Scientist: The target is HmuV, a hemin import ATP-binding protein from Sodalis glossinidius: MSDALLHADNLHYRAGGRTLIEGVSLTLAPGEMVALIGPNGAGKSTLLRLLSGYLDPIQGQCRLQGRELAVWTAAQLARRRAVMAQQGSVAFSFRVSEVVAMARAPWSGTPATTVLAEVMTLTGCEMLASREFRRLSGGEQQRVRLAMALAQLWQQDGPEGWLFLDEPTSALDLYHQQALLRLLYQLTRAGKLAVCCILHDVNLAALWADRILLLQQGRLAASGTPAEVLTEVQLRACYQADLRVQTQQEDGVPQIYLRR

The starting nanobody is: QVQLQESGGGLVQPGGSLRLSCAASGGTFKTIAMSWVRQAPGEGREWVSSIESDSDDTFYADSVKGRFTIARDNVKNTLYLLMDSLKSDDTAVYYCAKLYYNPEGELFVHWGQGTQVTVSS

This is the structural model for those sequences.
């Protein structure tokens, strides 16, 4: 098993008398942008929590860089993976610069001024630095939370490790959705950051993901490139929606259209 | 819900000593570390010291290294900062902070309300 991967092997998880994840195996490698899609209730957020080490599986295991997640200390894990949840909360009112600086705490508790400046520029937060986080719009808060996650993973030459995002586009207009996904895609191209992103919009997954994981009823129904996974047969079976899949002529990217 | 209550601040002469305490209660989230952070008048917040929850490894800012000692008592669930050889530059409000994972796995920090330390010159 490669030391350079996050490897999930035969994950099972139950809660409330229900099986939420059943027999899921997958890998996440640095340099990949992976989309996790599927209908509501498929177990996407649960799977993300298993992969990030927040939940323990009842069967199977996750290994990060060759070590089971269960043996990682909280501080060690915080240095190698970050989570950006669908809905975050902030316990106190702080300036944006202070909120982002707190993300460096796993790194000996010392904020790195250069890291903060770079991260805030990348996420478009530099003009927000002196403003109170709680007074920001939802979109502004989301950019700051992304800045926190990147700061948490920031090494000498950029972010390294595993970044898990739960529906980061759900509250964004088209411009901000595009900007977010372009940034995440670009950050993976250096080969040191893996991104696993739950996306509600299948068309965004098609445009930006190197691989798509299609989850249905707690199981991986399909895994592969967008072209391999996003077929009319597969999507109708999973979403039970009347839809059409067409391939863009310019780039071969499949795009999904609901039928009226 | 996490609650942090600092105490032990006060007025002290240069060269003196103080012991700050932070009583922690509530919350079952997985804790990464506890820290002391200070804020001088007109300044931003400055990290002072941290102790990791699992390893008990301790860390200090260069400005306080050798003079301050962070410690904790897991039985009383209390974090301490022993401050020796205090200087006027150490005058600040000192906050206790708890770093933890929230239910979604995100890194979060909970802060206390602070305790004032004044070193008169």
């Amino acid at each position: 098993m490669s030391d350079a991967l996050l490897h999930a092997d035969n994950l099972h998880y139950r809660a409330g008398g229900r099986t939420l994840i059943e027999g899921v195996s997958l890998t996440l490698a640095p340099g990949e942008m992976v989309a996790l899609i599927g209908p509501n209730g498929a177990g996407k957020s649960t799977l993300l929590r298993l992969l990030s080490g927040y939940l323990d599986p009842i069967q199977g295991q996750c290994r990060l860089q060759g070590r089971e997640l269960a043996v990682w200390t909280a501080a060690q894990l915080a240095r190698r993976r970050a989570v950006m949840a669908q809905q975050g909360s902030v316990a106190f009112s702080f300036r944006v610069s202070e909120v982002v600086a707190m993300a460096r705490a796993p790194w000996s508790g010392t904020p790195a001024t250069t890291v903060l400046a770079e991260v805030m520029t990348l996420t478009g937060c530099e003009m927000l630095a002196s403003r109170e986080f709680r007074r920001l719009s939802g979109g502004e808060q989301q950019r700051v939370r992304l800045a926190m996650a990147l700061a948490q993973l920031w090494q000498q030459d950029g972010p390294e490790g595993w970044l898990f995002l739960d529906e980061p586009t759900s509250a964004l207009d088209l411009y901000h959705q595009q900007a977010l996904l372009r940034l995440l895609y670009q950050l993976t191209r250096a080969g040191k950051l893996a991104v696993c992103c739950i996306l509600h919009d299948v068309n965004l997954a098609a445009l930006w993901a190197d691989r798509i994981l299609l989850l249905q009823q707690g199981r991986l129904a399909a895994s592969g490139t967008p072209a391999e996974v996003l077929t009319e047969v597969q999507l109708r079976a999973c979403y039970q929606a009347d839809l059409r899949v067409q391939t863009q002529q310019e780039d071969g990217v499949p795009q999904i259209y609901l039928r009226r | 819900q996490v609650q942090l209550q600092e105490s032990g601040g006060g007025l002290v002469q240069p060269g003196g000593s103080l012991r700050l305490s932070c009583a922690a209660s509530g919350g079952t989230f997985k804790t990464i570390a506890m820290s002391w952070v200070r804020q001088a008048p007109g300044e931003g917040r400055e990290w002072v010291s941290s102790i990791e929850s699992d390893s008990d490894d301790t860390f200090y800012a260069d400005s306080v290294k050798g003079r301050f000692t962070i410690a904790r008592d897991n039985v009383k669930n209390t974090l301490y900062l022993l401050m020796d050889s205090l200087k006027s530059d150490d005058t600040a409000v000192y906050y206790c902070a708890k770093l933890y994972y929230n239910p979604e796995g995100e890194l979060f920090v909970h802060w206390g309300q602070g305790t004032q330390v004044t070193v008169s010159s």

How does it sit?

Colleague: Numbering sequentially along each chain, CDR3 lies across the target's R81–A85 stretch and its M102–A105 helix. CDR1 and CDR2 gather around target A74, while framework W111 rests against target F92, F94 and M102. The structures and the effects of every edit are computed predictions, not measurements.

Scientist: What happens with E52D in CDR2 and E104T in CDR3?

Colleague: Predicted binding is reduced. Binder E52 and E104 start with salt bridges to target R49 through E104 and to target R79 through E52. Aspartate may fall short and threonine has no charge, but the variant cannot be placed reliably, so the cause is uncertain.

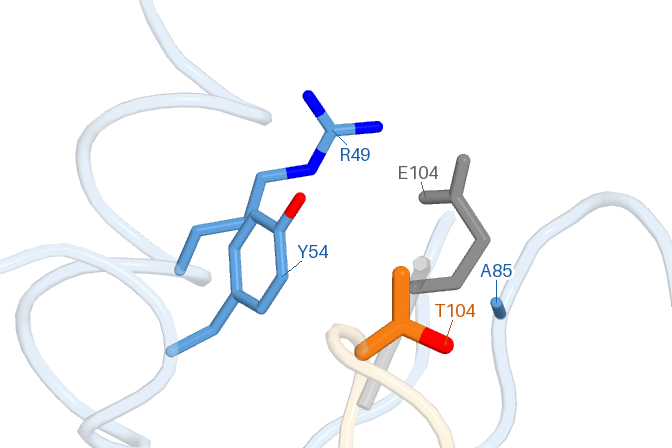
E104T beside target R49 and A85, with the old side chain gray, the new orange and target residues blue. Only one of the repeated predictions is pictured each time, with dashes for its possible hydrogen bonds; some don't hold up in repeat predictions, and the text doesn't count them.

Scientist: And Y101H in CDR3?

Colleague: Predicted binding is essentially unchanged, so tyrosine stays. Histidine keeps the hydrogen bond to target A74's backbone, but loses the one to A78 and the packing against R81. Those contacts appear dispensable.

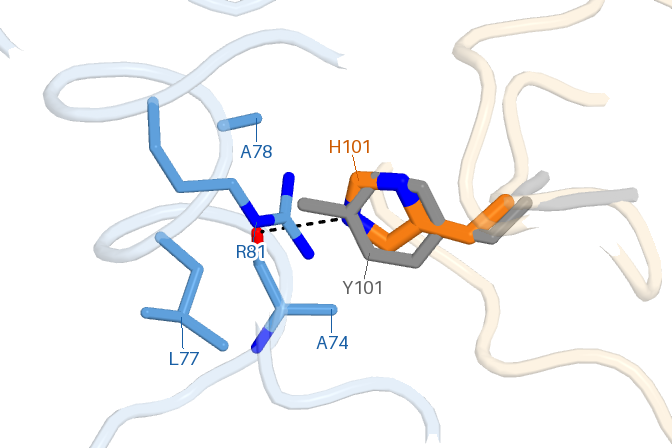
Y101H beside target A74, A78 and R81.

Scientist: What about V109K with H110Y, at CDR3's end?

Colleague: This design is predicted to bind far worse, and its placement is uncertain. Binder V109 originally touches target M102, while H110 has no steady partner. Lysine's charge may suit that nonpolar surface poorly, though neither edit is isolated.

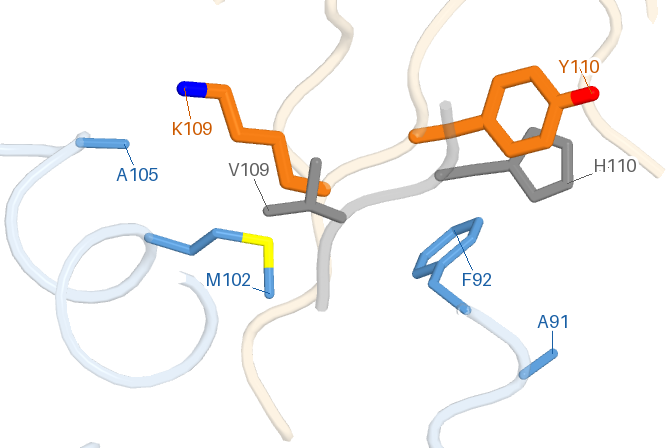
V109K and H110Y near target F92 and M102.

Scientist: And D54G in CDR2?

Colleague: It makes little difference to predicted binding, and the start remains the running best. Glycine gives up aspartate's contact with target T73 and hydrogen bond to A74's backbone, suggesting aspartate contributes little overall.

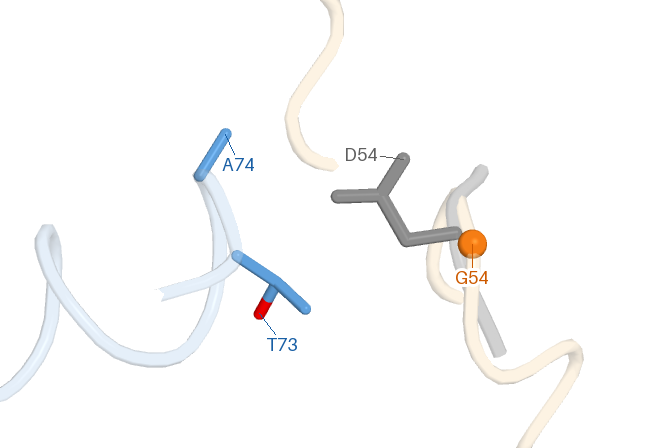
D54G beside target T73 and A74.

Scientist: What does K30R in CDR1 do alongside Y101D?

Colleague: The pair is predicted to strengthen binding and is carried forward. Where lysine touched target A74, arginine hydrogen-bonds to W72's backbone. Binder D101 trades tyrosine's packing and hydrogen bonds for a salt bridge with target R81. Either new polar contact could explain the gain.

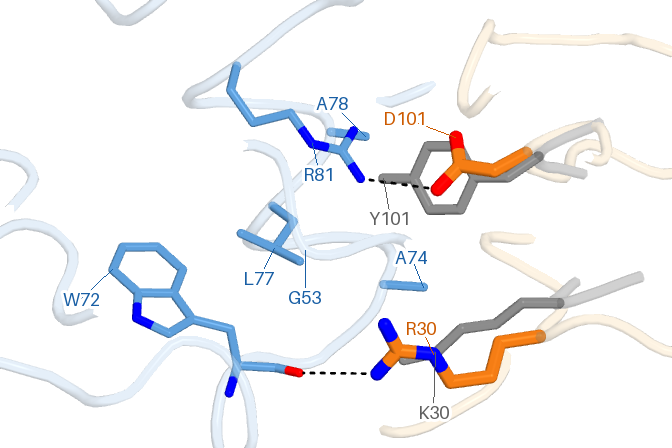
K30R and Y101D with target W72, A74 and R81.

Scientist: How about A33L in CDR1 with D54E?

Colleague: Predicted binding is improved, making this the running best. Leucine reaches target P106, where alanine had no steady contact, plausibly adding nonpolar packing. Glutamate keeps aspartate's contacts with target T73 and A74. Binder R30 also gains contact with target A74, and the credit cannot be divided.

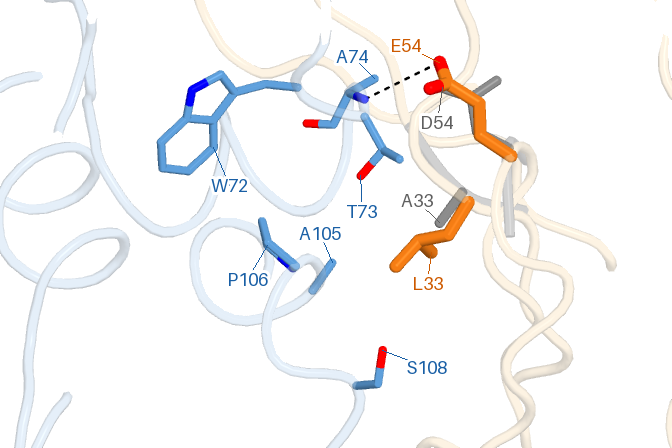
A33L and D54E with target T73, A74 and P106.

Scientist: And G105N in CDR3?

Colleague: Predicted binding stays about level, so glycine remains. Glycine grazes target Y54 and V83, while asparagine only brushes A85 and Q87–S89. Elsewhere, a hydrogen bond to target S108 appears and one to S89 disappears, perhaps balancing out.

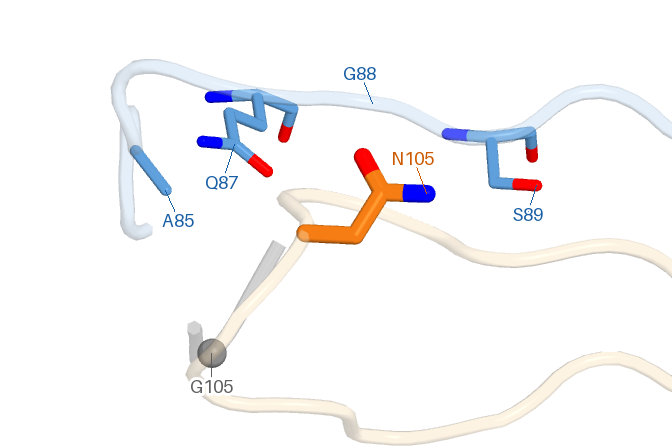
G105N near target A85 and Q87–S89, with the old binder laid onto the new pose.

Scientist: What about E54S with G105L?

Colleague: By the model, this variant is far less likely to bind. Serine loses the hydrogen bond to target A74's backbone. Leucine gains packing against target R49, Y54 and V83, but neighbouring binder N102 and E104 lose contacts. Its bulk may displace the loop, though serine could share the blame.

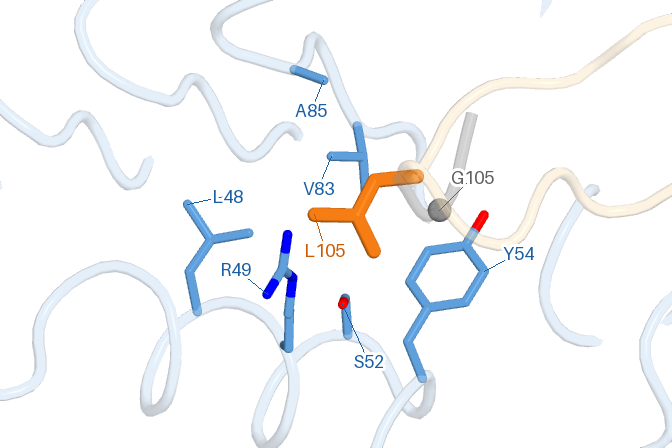
G105L among target R49, Y54 and V83.

Scientist: And L99W in CDR3?

Colleague: It is predicted to bind far better and becomes the running best. Leucine touched target A105 and P106; tryptophan lies against M102 and A105, while binder V109 loses its contact with that methionine. The broad ring probably covers this nonpolar helix surface more fully.

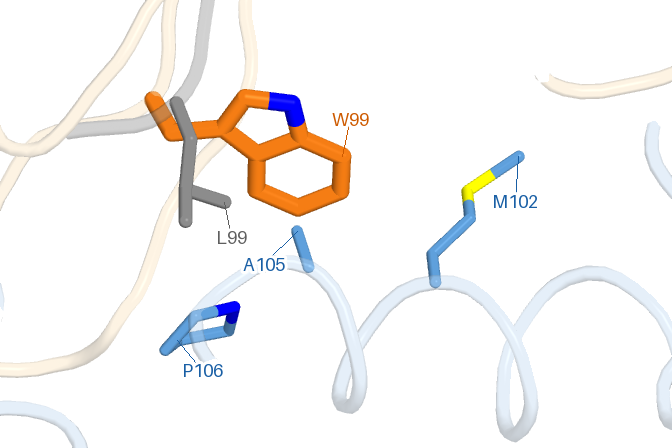
L99W beside target M102, A105 and P106.

Scientist: What do P103F and V109I do in that loop?

Colleague: They are predicted to weaken binding greatly. Proline's backbone hydrogen bond to target R49 disappears, and phenylalanine only skims R49 and Y54. Isoleucine reaches target M102, but binder L107 loses target P106 and Q152. Proline may help shape the loop, or isoleucine may crowd it.

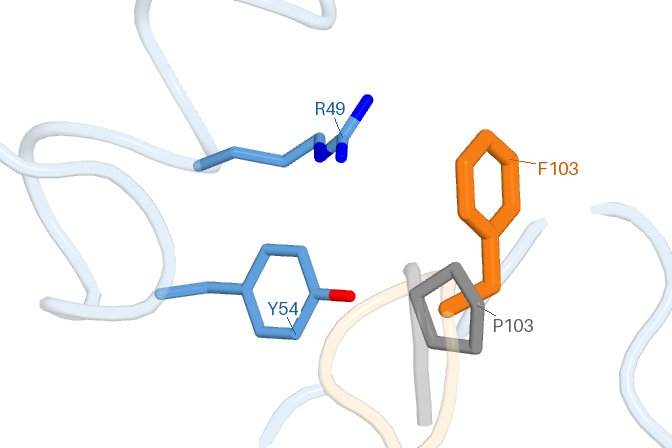
P103F near target R49 and Y54.

Scientist: And I32V in CDR1 with E54D?

Colleague: Predicted binding is reduced. Each side chain loses a carbon: valine no longer reaches target A78, and aspartate stops packing against target A74, although its hydrogen bond survives. Looser coverage of that helix is a plausible cause.

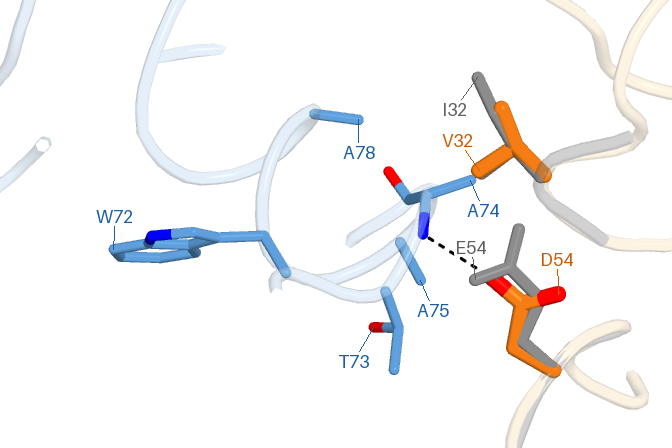
I32V and E54D beside target T73, A74 and A78.

Scientist: What about T31V in CDR1 with E104V?

Colleague: The design is predicted to bind worse, which the direct contacts do not explain. Binder position 31 still grazes target A74, and 104 still touches target A85. Elsewhere, binder D101 loses contact with target Y54.

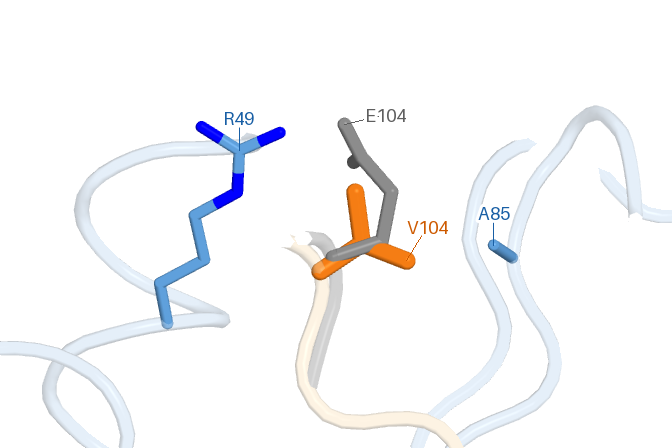
E104V near target R49 and A85.

Scientist: And I32V paired with W99L?

Colleague: Predicted binding is sharply reduced. Valine again loses target A78, and leucine shifts from target M102 back to P106. Given the step with L99W alone, losing the ring probably matters considerably. Binder E104 regains its salt bridge with target R49, but that does not compensate.

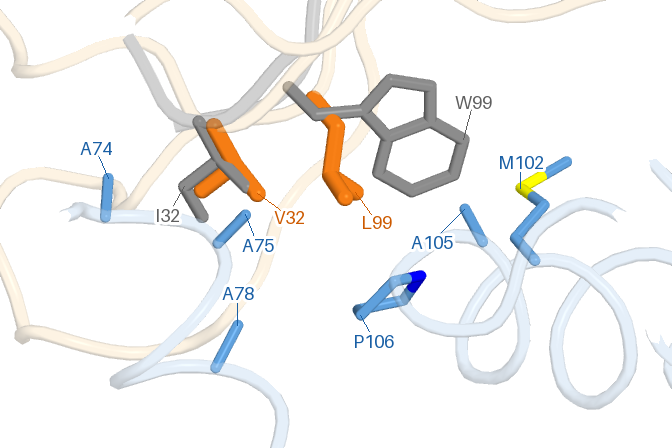
I32V and W99L with target A78, M102 and P106.

Scientist: How does T31I fare with E106D in CDR3?

Colleague: It is predicted to bind much worse. Isoleucine, like threonine, hardly meets target A74. Aspartate keeps the salt bridge with target R145 but loses both packing and a backbone hydrogen bond at A85. Glutamate's reach may therefore matter beyond its charge, although this step does not isolate it.

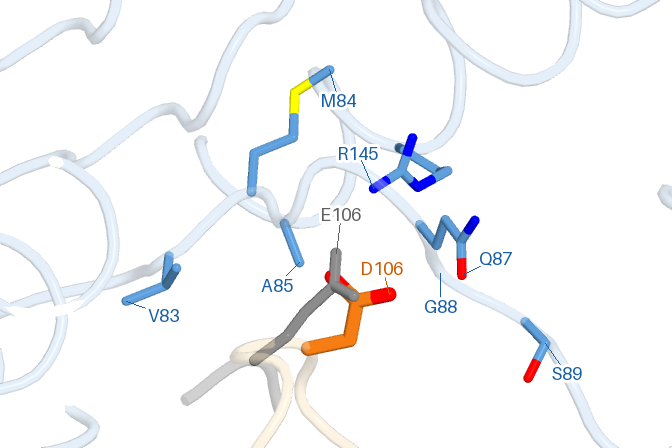
E106D beside target A85 and R145.

Scientist: And R30E with E106Y?

Colleague: The model makes binding far less likely and gives no dependable placement. R30E reverses the charge of the side chain bonded to target W72's backbone, while E106Y removes the acid paired with target R145. Either could be costly.

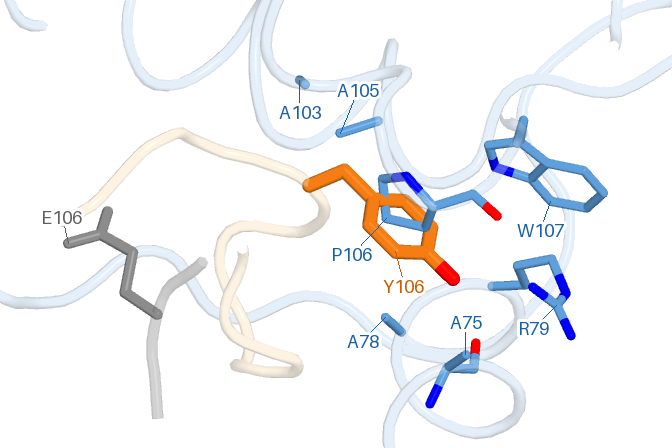
E106Y with target A78, R79 and P106, the variant laid onto the earlier design's pose.

Scientist: Which design is best overall?

Colleague: The one carrying K30R, A33L, D54E, L99W and Y101D, which has a confidently modelled interface and is predicted to bind far better than the start: QVQLQESGGGLVQPGGSLRLSCAASGGTFRTILMSWVRQAPGEGREWVSSIESESDDTFYADSVKGRFTIARDNVKNTLYLLMDSLKSDDTAVYYCAKWYDNPEGELFVHWGQGTQVTVSS

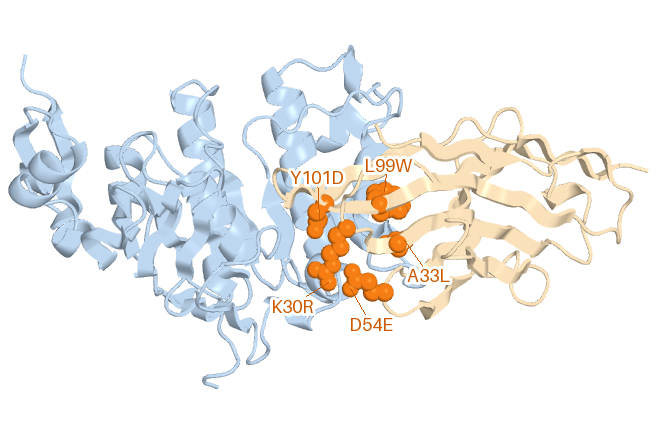
The final complex, with the target pale blue, the binder pale orange and changed side chains as orange spheres.

Scientist: So what does this target want from a binder?

Colleague: Most clearly, the predictions favor tryptophan at binder position 99, against target M102 and A105. Paired edits suggest an acid at 101 for target R81, arginine at 30 for target W72's backbone, and glutamate at 106 to reach target A85 and R145. They also support nonpolar I32 and L33, and glutamates at 52 and 54, along the target's helices. Framework W47 and W111 add packing but are untested.

On the same paired evidence, the predictions favor keeping binder P103 and E104, and avoiding shorter side chains at 32, 52 and 106, leucine at 105 and lysine at 109.